# Mutations in a minibinder against UPF0235 protein F1189_19000

The starting design is a 90-residue minibinder that lays its first and fourth helices against the strands and adjoining loops of UPF0235 protein F1189_19000, from Rhodospirillales.

Target sequence: MAEFWRPAAGGVTVAVKVQPKSRRPGLQGRAPSASGERLRIGVSEAAEDGRANRAACATLARALDLPASAVAVVAGATSREKTLHVQGDPDAIGRRLETL

Starting binder sequence: SEKRERAERIVAQLMEILPQFELSEEERERVRRRIEAYHGDITKEQLAAIVDEELRRRGFTEEEREGVGKVAIRIANDVMRQMREERRRQ

The predicted pose of the binder on its target:
């Protein structure tokens, strides 16, 4: 199964696709891609100097009721398709991710 | 020793997650060997520095290295917490 998230050490990893300069910032649902299912995240920020990345991490953290510091980019920082790591209890985070 | 067991658990968890960050087997083995060279006497700062250096060799951005560094620190903290809890139960 090509799930958009999976348990990982320290929490979970989440496969995302970030849309910068979105008129509809926020979580935009899951979608298939060539690399598997990804959670789409719109952010109003431009894709420069890490602004879109920080906004995407903050957006996911807010949706999970976690501090922004709990979410970090661990791969794909210069790509729209990224891997984020979410710190915390993988079971609790996974249950919340499944509602998104 | 407790320090040595702690380091072994940290290494095991790092080796599990590093493939998700696209590190090759050779790069992961290099990280493992560098951590193991401390013989359990490794700080969280030294751990993060080893991981950061290997990611830098791979051309990871500063942002990615910072993110992976936070994961490494989280793993170390989780292991220490788990081992403390285990002692309370004994």
């Amino acid at each position: 199964m090509a799930e958009f998230w999976r348990p990982a050490a320290g929490g979970v990893t989440v496969a995302v696709k970030v849309q910068p300069k979105s008129r509809r910032p926020g979580l935009q649902g899951r979608a298939p891609s060539a690399s598997g299912e990804r959670l789409r995240i719109g952010v109003s920020e431009a894709a420069e100097d890490g602004r879109a990345n920080r906004a995407a991490c903050a957006t996911l953290a807010r949706a999970l009721d976690l501090p922004a510091s709990a979410v970090a980019v661990v791969a794909g920082a210069t790509s729209r398709e990224k891997t984020l790591h979410v710190q915390g209890d993988p079971d609790a985070i996974g249950r919340r991710l499944e509602t998104l | 020793s407790e320090k040595r067991e702690r380091a072994e658990r940290i290494v095991a968890q790092l080796m599990e997650i590093l493939p998700q960050f696209e590190l090759s087997e050779e790069e992961r083995e290099r990280v493992r060997r560098r951590i193991e060279a401390y013989h359990g006497d490794i700080t969280k700062e030294q751990l993060a520095a080893i991981v950061d250096e290997e990611l830098r060799r791979r051309g990871f951005t500063e942002e990615e290295r910072e993110g992976v560094g936070k994961v490494a620190i989280r793993i170390a903290n989780d292991v220490m917490r788990q081992m403390r809890e285990e002692r309370r139960r004994q």

On binder helix 1, Q13 and I17 rest against the target loop around A9, Q20 hydrogen-bonds to target T13, and F21 touches target V74. On helix 4, E63 hydrogen-bonds to target N53, and E64 to the backbone of target G76 and A77. Further along, binder V68, V71, R74 and I75 meet target V74, H85, Q87 and A9, respectively.

All structures and outcomes here come from comparing computed models, not from measurement. Each step mutates the baseline, meaning the best design so far.

Step 1. I75F, on helix 4, scores far below the starting design. The isoleucine sits against target A9, whereas the phenylalanine variant cannot be placed on the target with confidence. A rigid aromatic ring may be too large to lie so close to this loop.

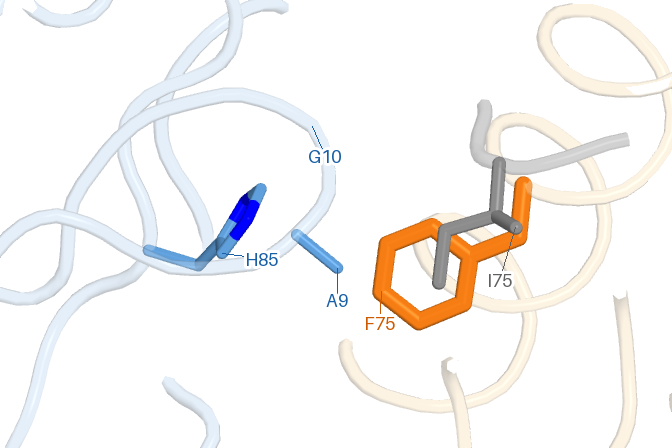
Binder mutation I75F, with the old side chain in gray, the new one in orange, and target A9, G10 and H85 in blue. Throughout, dashed lines are the polar contacts of just the one model drawn; some don't hold up in repeat predictions, and the text doesn't count them.

Step 2. With E64D, also on helix 4, predicted binding is weaker. Glutamate lies along target A75 and A77 and hydrogen-bonds to the backbone of target G76 and A77. Aspartate keeps the charge but is a methylene shorter, so it probably struggles to reach that loop, although no reliable pose is available to confirm this.

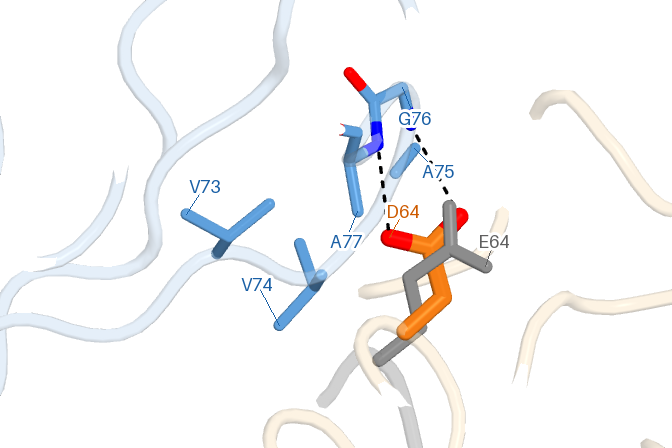
Binder mutation E64D beside target residues V73 through A77.

Step 3. E16D+Q20E+R74Y is predicted to stabilize the complex greatly and becomes the baseline. On helix 1, where E16 has no steady partner, D16 makes backbone-mediated hydrogen bonds with target R6 and A9, while E20 gives up the glutamine's bond to target T13. On helix 4, Y74 keeps the contact with target Q87 and adds G10, whose exposed backbone could suit a flat ring. Binder I17 also picks up target H85. The gain cannot be assigned to any one mutation.

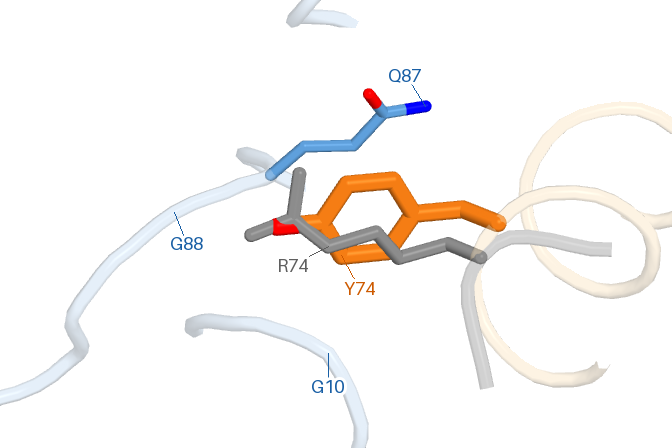
Binder mutation R74Y with target G10, Q87 and G88.

Step 4. Y74M scores below the new baseline, so tyrosine stays. Both side chains touch target G10 and Q87, and the contacts alone do not explain the difference. A ring may cover this patch better than a flexible methionine, and with less cost in lost motion.

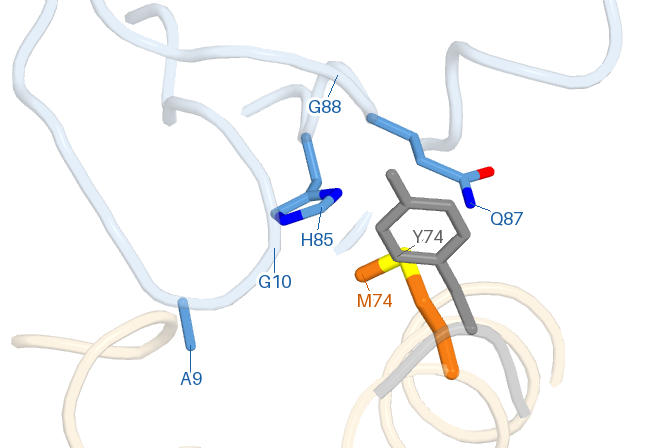
Binder mutation Y74M among target A9, G10, H85, Q87 and G88.

Step 5. Predicted binding is much weaker for Q13V+D16P+E64Y. The original residues hold the target at R6 and A9 and along A75 to A77, and the variant has no dependable placement. Proline may distort helix 1, and tyrosine cannot reproduce a carboxylate's hydrogen bonding, but these effects are not separated here.

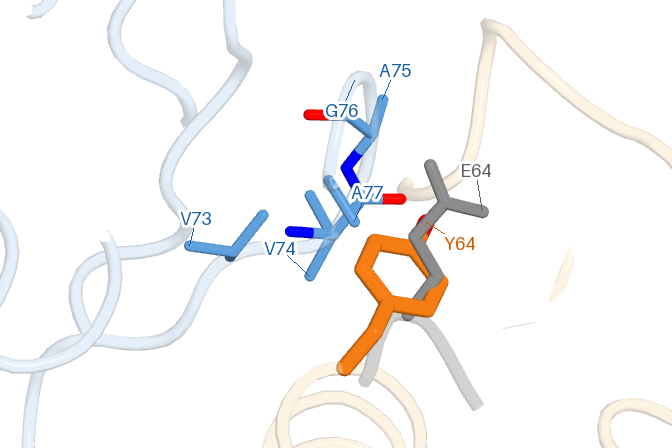
Binder mutation E64Y next to the target stretch from V73 to A77.

Step 6. D16W is predicted to destabilize the complex severely. Aspartate bonds with target R6 and A9, while tryptophan leaves the binder's position uncertain. This suggests that a small polar group suits the edge of this loop better than a bulky indole does.

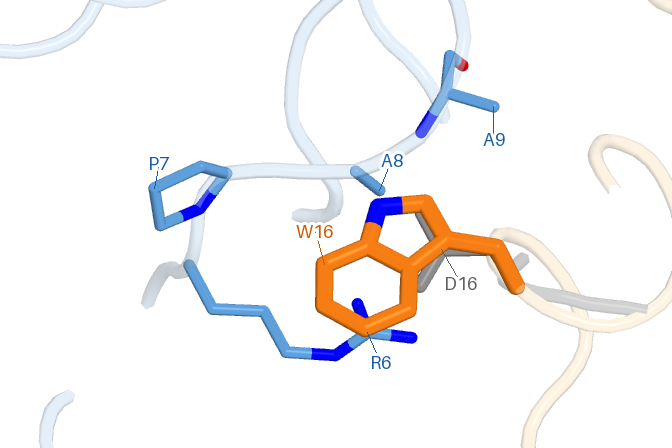
The D16W variant laid onto the earlier design's pose, with target R6, P7, A8 and A9.

Step 7. F21I+E22G+T61A scores above the baseline, and all three mutations are carried forward. In this comparison, neither binder position 21 on helix 1 nor loop position 22 has a steady target contact before or after. The loop mutation T61A removes a glancing touch on target A77 and T78, and binder I17 loses its packing against target A9. These contacts do not account for the gain; a change in how the helices settle is one possibility.

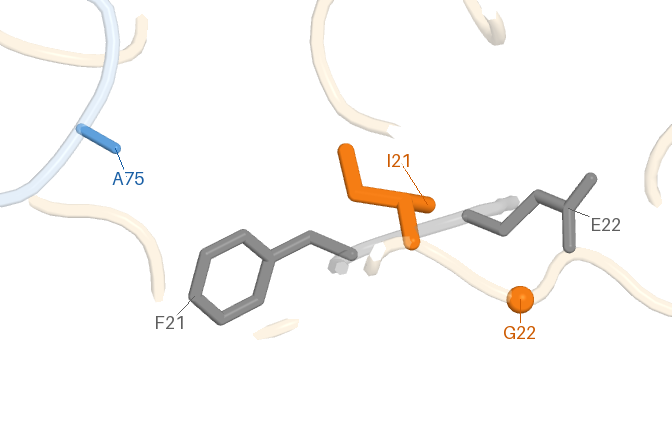
Binder mutations F21I and E22G, shown with target A75.

Step 8. K70R+Y74M+D78N, all on helix 4, weakens predicted binding. K70 hydrogen-bonds to the backbone of target S69, whereas R70 only brushes target A72. M74 retains target G10 and Q87 and adds H85, binder I17 gains target T13, and binder position 78 stays out of steady contact. The lost hydrogen bond may matter, but step 4 already makes the methionine a suspect.

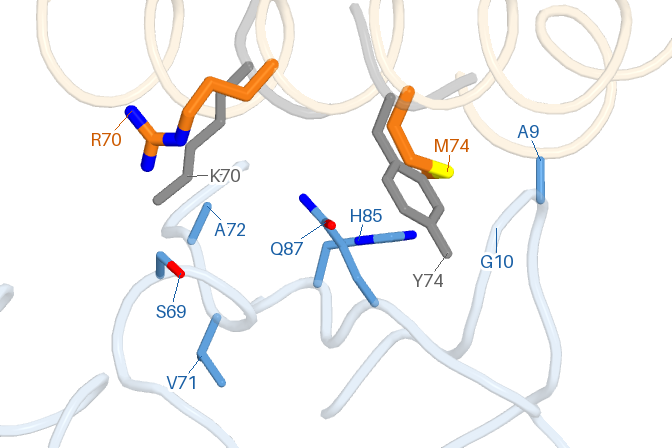
Binder mutations Y74M and K70R, with target residues including G10, S69, A72, H85 and Q87.

Step 9. D16E+I17L+Y74M scores below the baseline. By now D16 has a salt bridge to target R6 as well as its hydrogen bonds, and the longer glutamate keeps none of them. L17 only grazes target A9 and H85, where isoleucine sits against H85, and binder Q13 loses target A9. M74 keeps the tyrosine's partners. Length seems to matter at binder position 16, though the other mutations may share the cost.

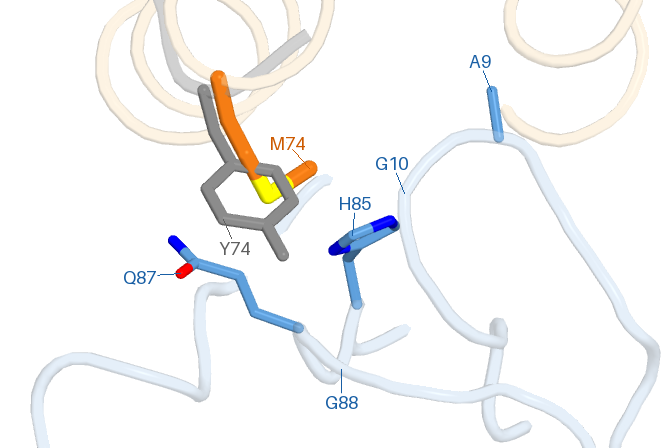
Binder mutation Y74M facing target A9, G10, H85, Q87 and G88.

Step 10. With Y74H, predicted binding is stronger, and histidine joins the baseline. It preserves the packing against target G10 and Q87 and adds a hydrogen bond to the G10 backbone. Elsewhere, binder E20 gains contact with target T83. The imidazole plausibly offers the flat surface that methionine lacks, with a nitrogen better placed for the loop than the tyrosine hydroxyl.

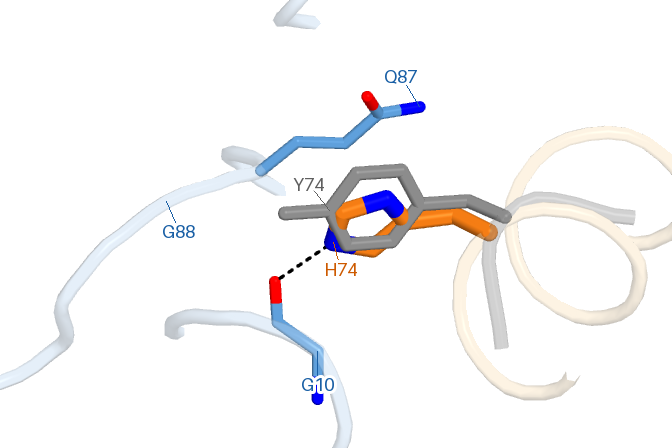
Binder mutation Y74H beside target G10, Q87 and G88.

Step 11. E64S+H74Y+D78R scores far below this baseline. The mutations replace the side chains that bond to target backbone at G76 and A77 and at G10, and reverse the charge at binder position 78, which has no steady partner. No trustworthy pose emerges, perhaps because helix 4 is loosened at two separate points at once.

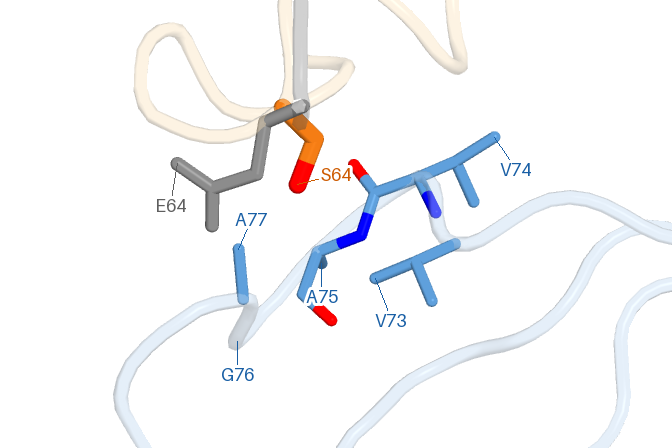
Binder mutation E64S with target residues V73 through A77.

Step 12. I17L+E20N+F60M is predicted to destabilize the complex. In the current baseline, E20 forms a salt bridge with target R6, hydrogen-bonds to T13 and rests against T13 and T83. Neutral N20 hydrogen-bonds to target R6 and still touches T13, but the salt bridge is gone, and binder D16 also loses its bonds to R6. Binder position 17 and loop position 60 remain marginal contacts, so lost charge pairing is the likeliest explanation.

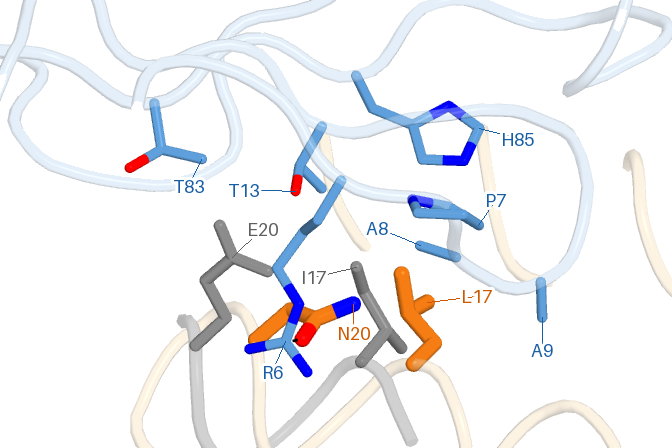
Binder mutations E20N and I17L, with target R6 through A9, T13, T83 and H85.

Step 13. E64S alone gives weaker predicted binding. Serine merely skims target V73 through A77, without the glutamate's backbone hydrogen bonds, and binder E20 trades packing against target T83 for packing against R6. As with aspartate, the side chain appears too short to hold the loop well.

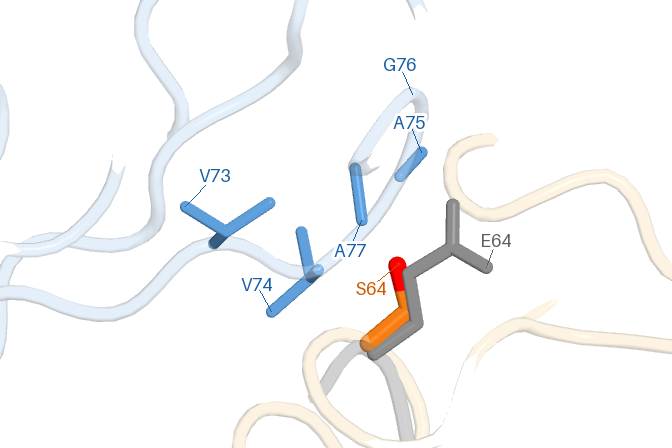
Binder mutation E64S alongside target V73, V74, A75, G76 and A77.

Step 14. For D16I+E20D+G67I, predicted binding is far weaker. Of the acids paired with target R6, one becomes hydrophobic and the other shorter. On helix 4, a branched side chain replaces a glycine lying close to target A72, V73 and V74. Lost pairing and crowding are both plausible, but the modelled arrangement is too uncertain to distinguish them.

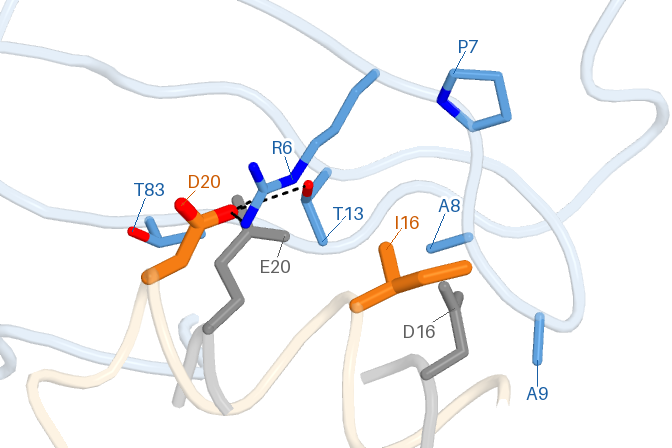
Binder mutations E20D and D16I, with target R6 through A9, T13 and T83.

Step 15. E64S+A76Y+D78R scores about level with the baseline and is not kept. S64 retains only the hydrogen bond to the backbone of target A77, and binder E20 loses target T83. Further along helix 4, Y76 finds no steady partner, while R78 newly reaches target G10. Since E64S alone is unfavorable, the other mutations seem to compensate, possibly through that arginine contact. Step 11 shows no such rescue, but that variant lacks both H74 and Y76.

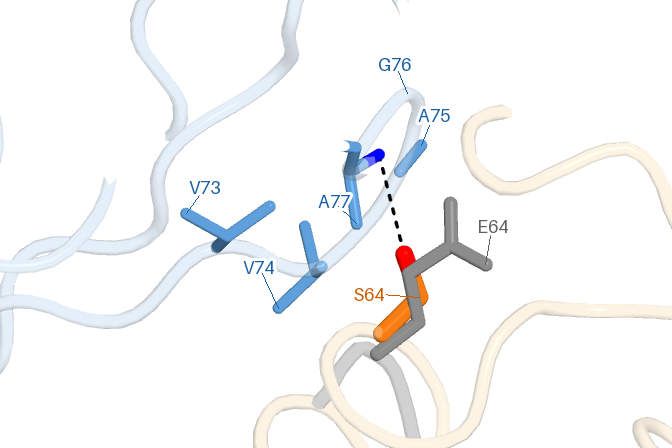
Binder mutation E64S near the target segment V73 to A77.

Step 16. E63W+E64D+K70T is predicted to destabilize the complex markedly. W63 loses the glutamate's hydrogen bond to target N53 and only brushes target V74 and A75. D64 touches target V73 and A77 without bonding to the backbone, and T70 gives up the lysine's faint contacts. Although binder I17 regains target A9, E20 loses target T13 and T83, suggesting that changes on helix 4 unsettle helix 1 too.

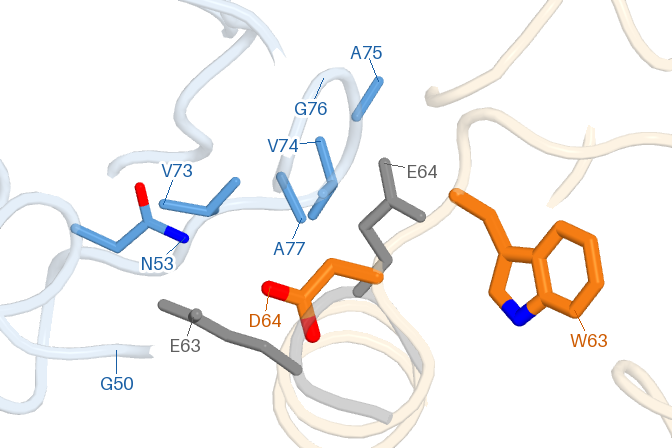
Binder mutations E64D and E63W, with target G50, N53 and V73 through A77.

Step 17. Q13F+I17Q+E64Y scores far below the baseline. Aromatic rings replace Q13, which rests on target A9, and E64, which holds target G76 and A77, while the lightly engaged I17 turns polar. The variant has no convincing docked position. It shares E64Y with step 5, which casts suspicion on that mutation without isolating it.

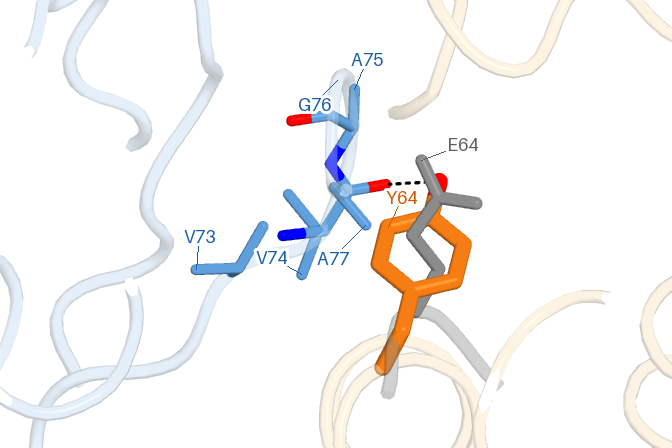
Binder mutation E64Y shown with target residues V73 through A77.

The best design is the one from step 10. It carries E16D+Q20E+F21I+E22G+T61A+R74H relative to the start, scores far above it, and has a confidently predicted interface.

Final binder sequence: SEKRERAERIVAQLMDILPEIGLSEEERERVRRRIEAYHGDITKEQLAAIVDEELRRRGFAEEEREGVGKVAIHIANDVMRQMREERRRQ

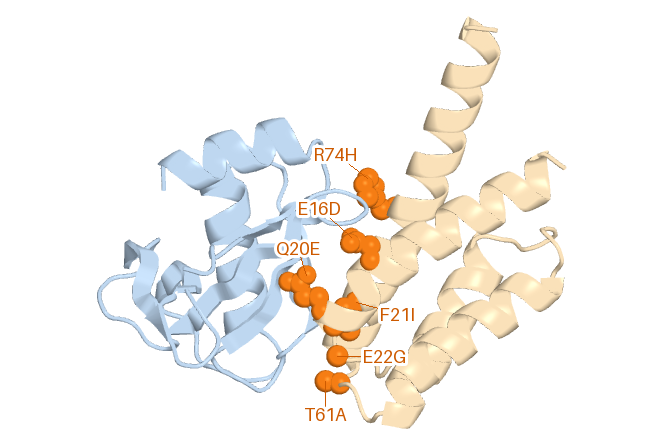
The whole final complex, with the target in pale blue, the binder in pale orange and the side chains that differ from the start as orange spheres.

The predictions favor a binder that hydrogen-bonds to the backbone of the target's loops while covering the neighboring strands. On helix 4, that means glutamate at position 64, long enough to reach target G76 and A77, and a ring at position 74, preferably histidine, against target G10 and Q87. On helix 1, they favor aspartate at 16 and glutamate at 20 around target R6, although much of that evidence comes from combined mutations.

Supporting these in the final model, binder E63 bonds to target N53, binder I21 and V68 cover target V74, binder V71 meets target H85, and binder Q13 and I75 rest on target A9. The predictions argue against shortening binder E64, placing methionine at 74, or putting large aromatics at 16 or 75. Less directly, they also disfavor aromatics at binder positions 13, 63 and 64, and removing the negative charge that faces target R6.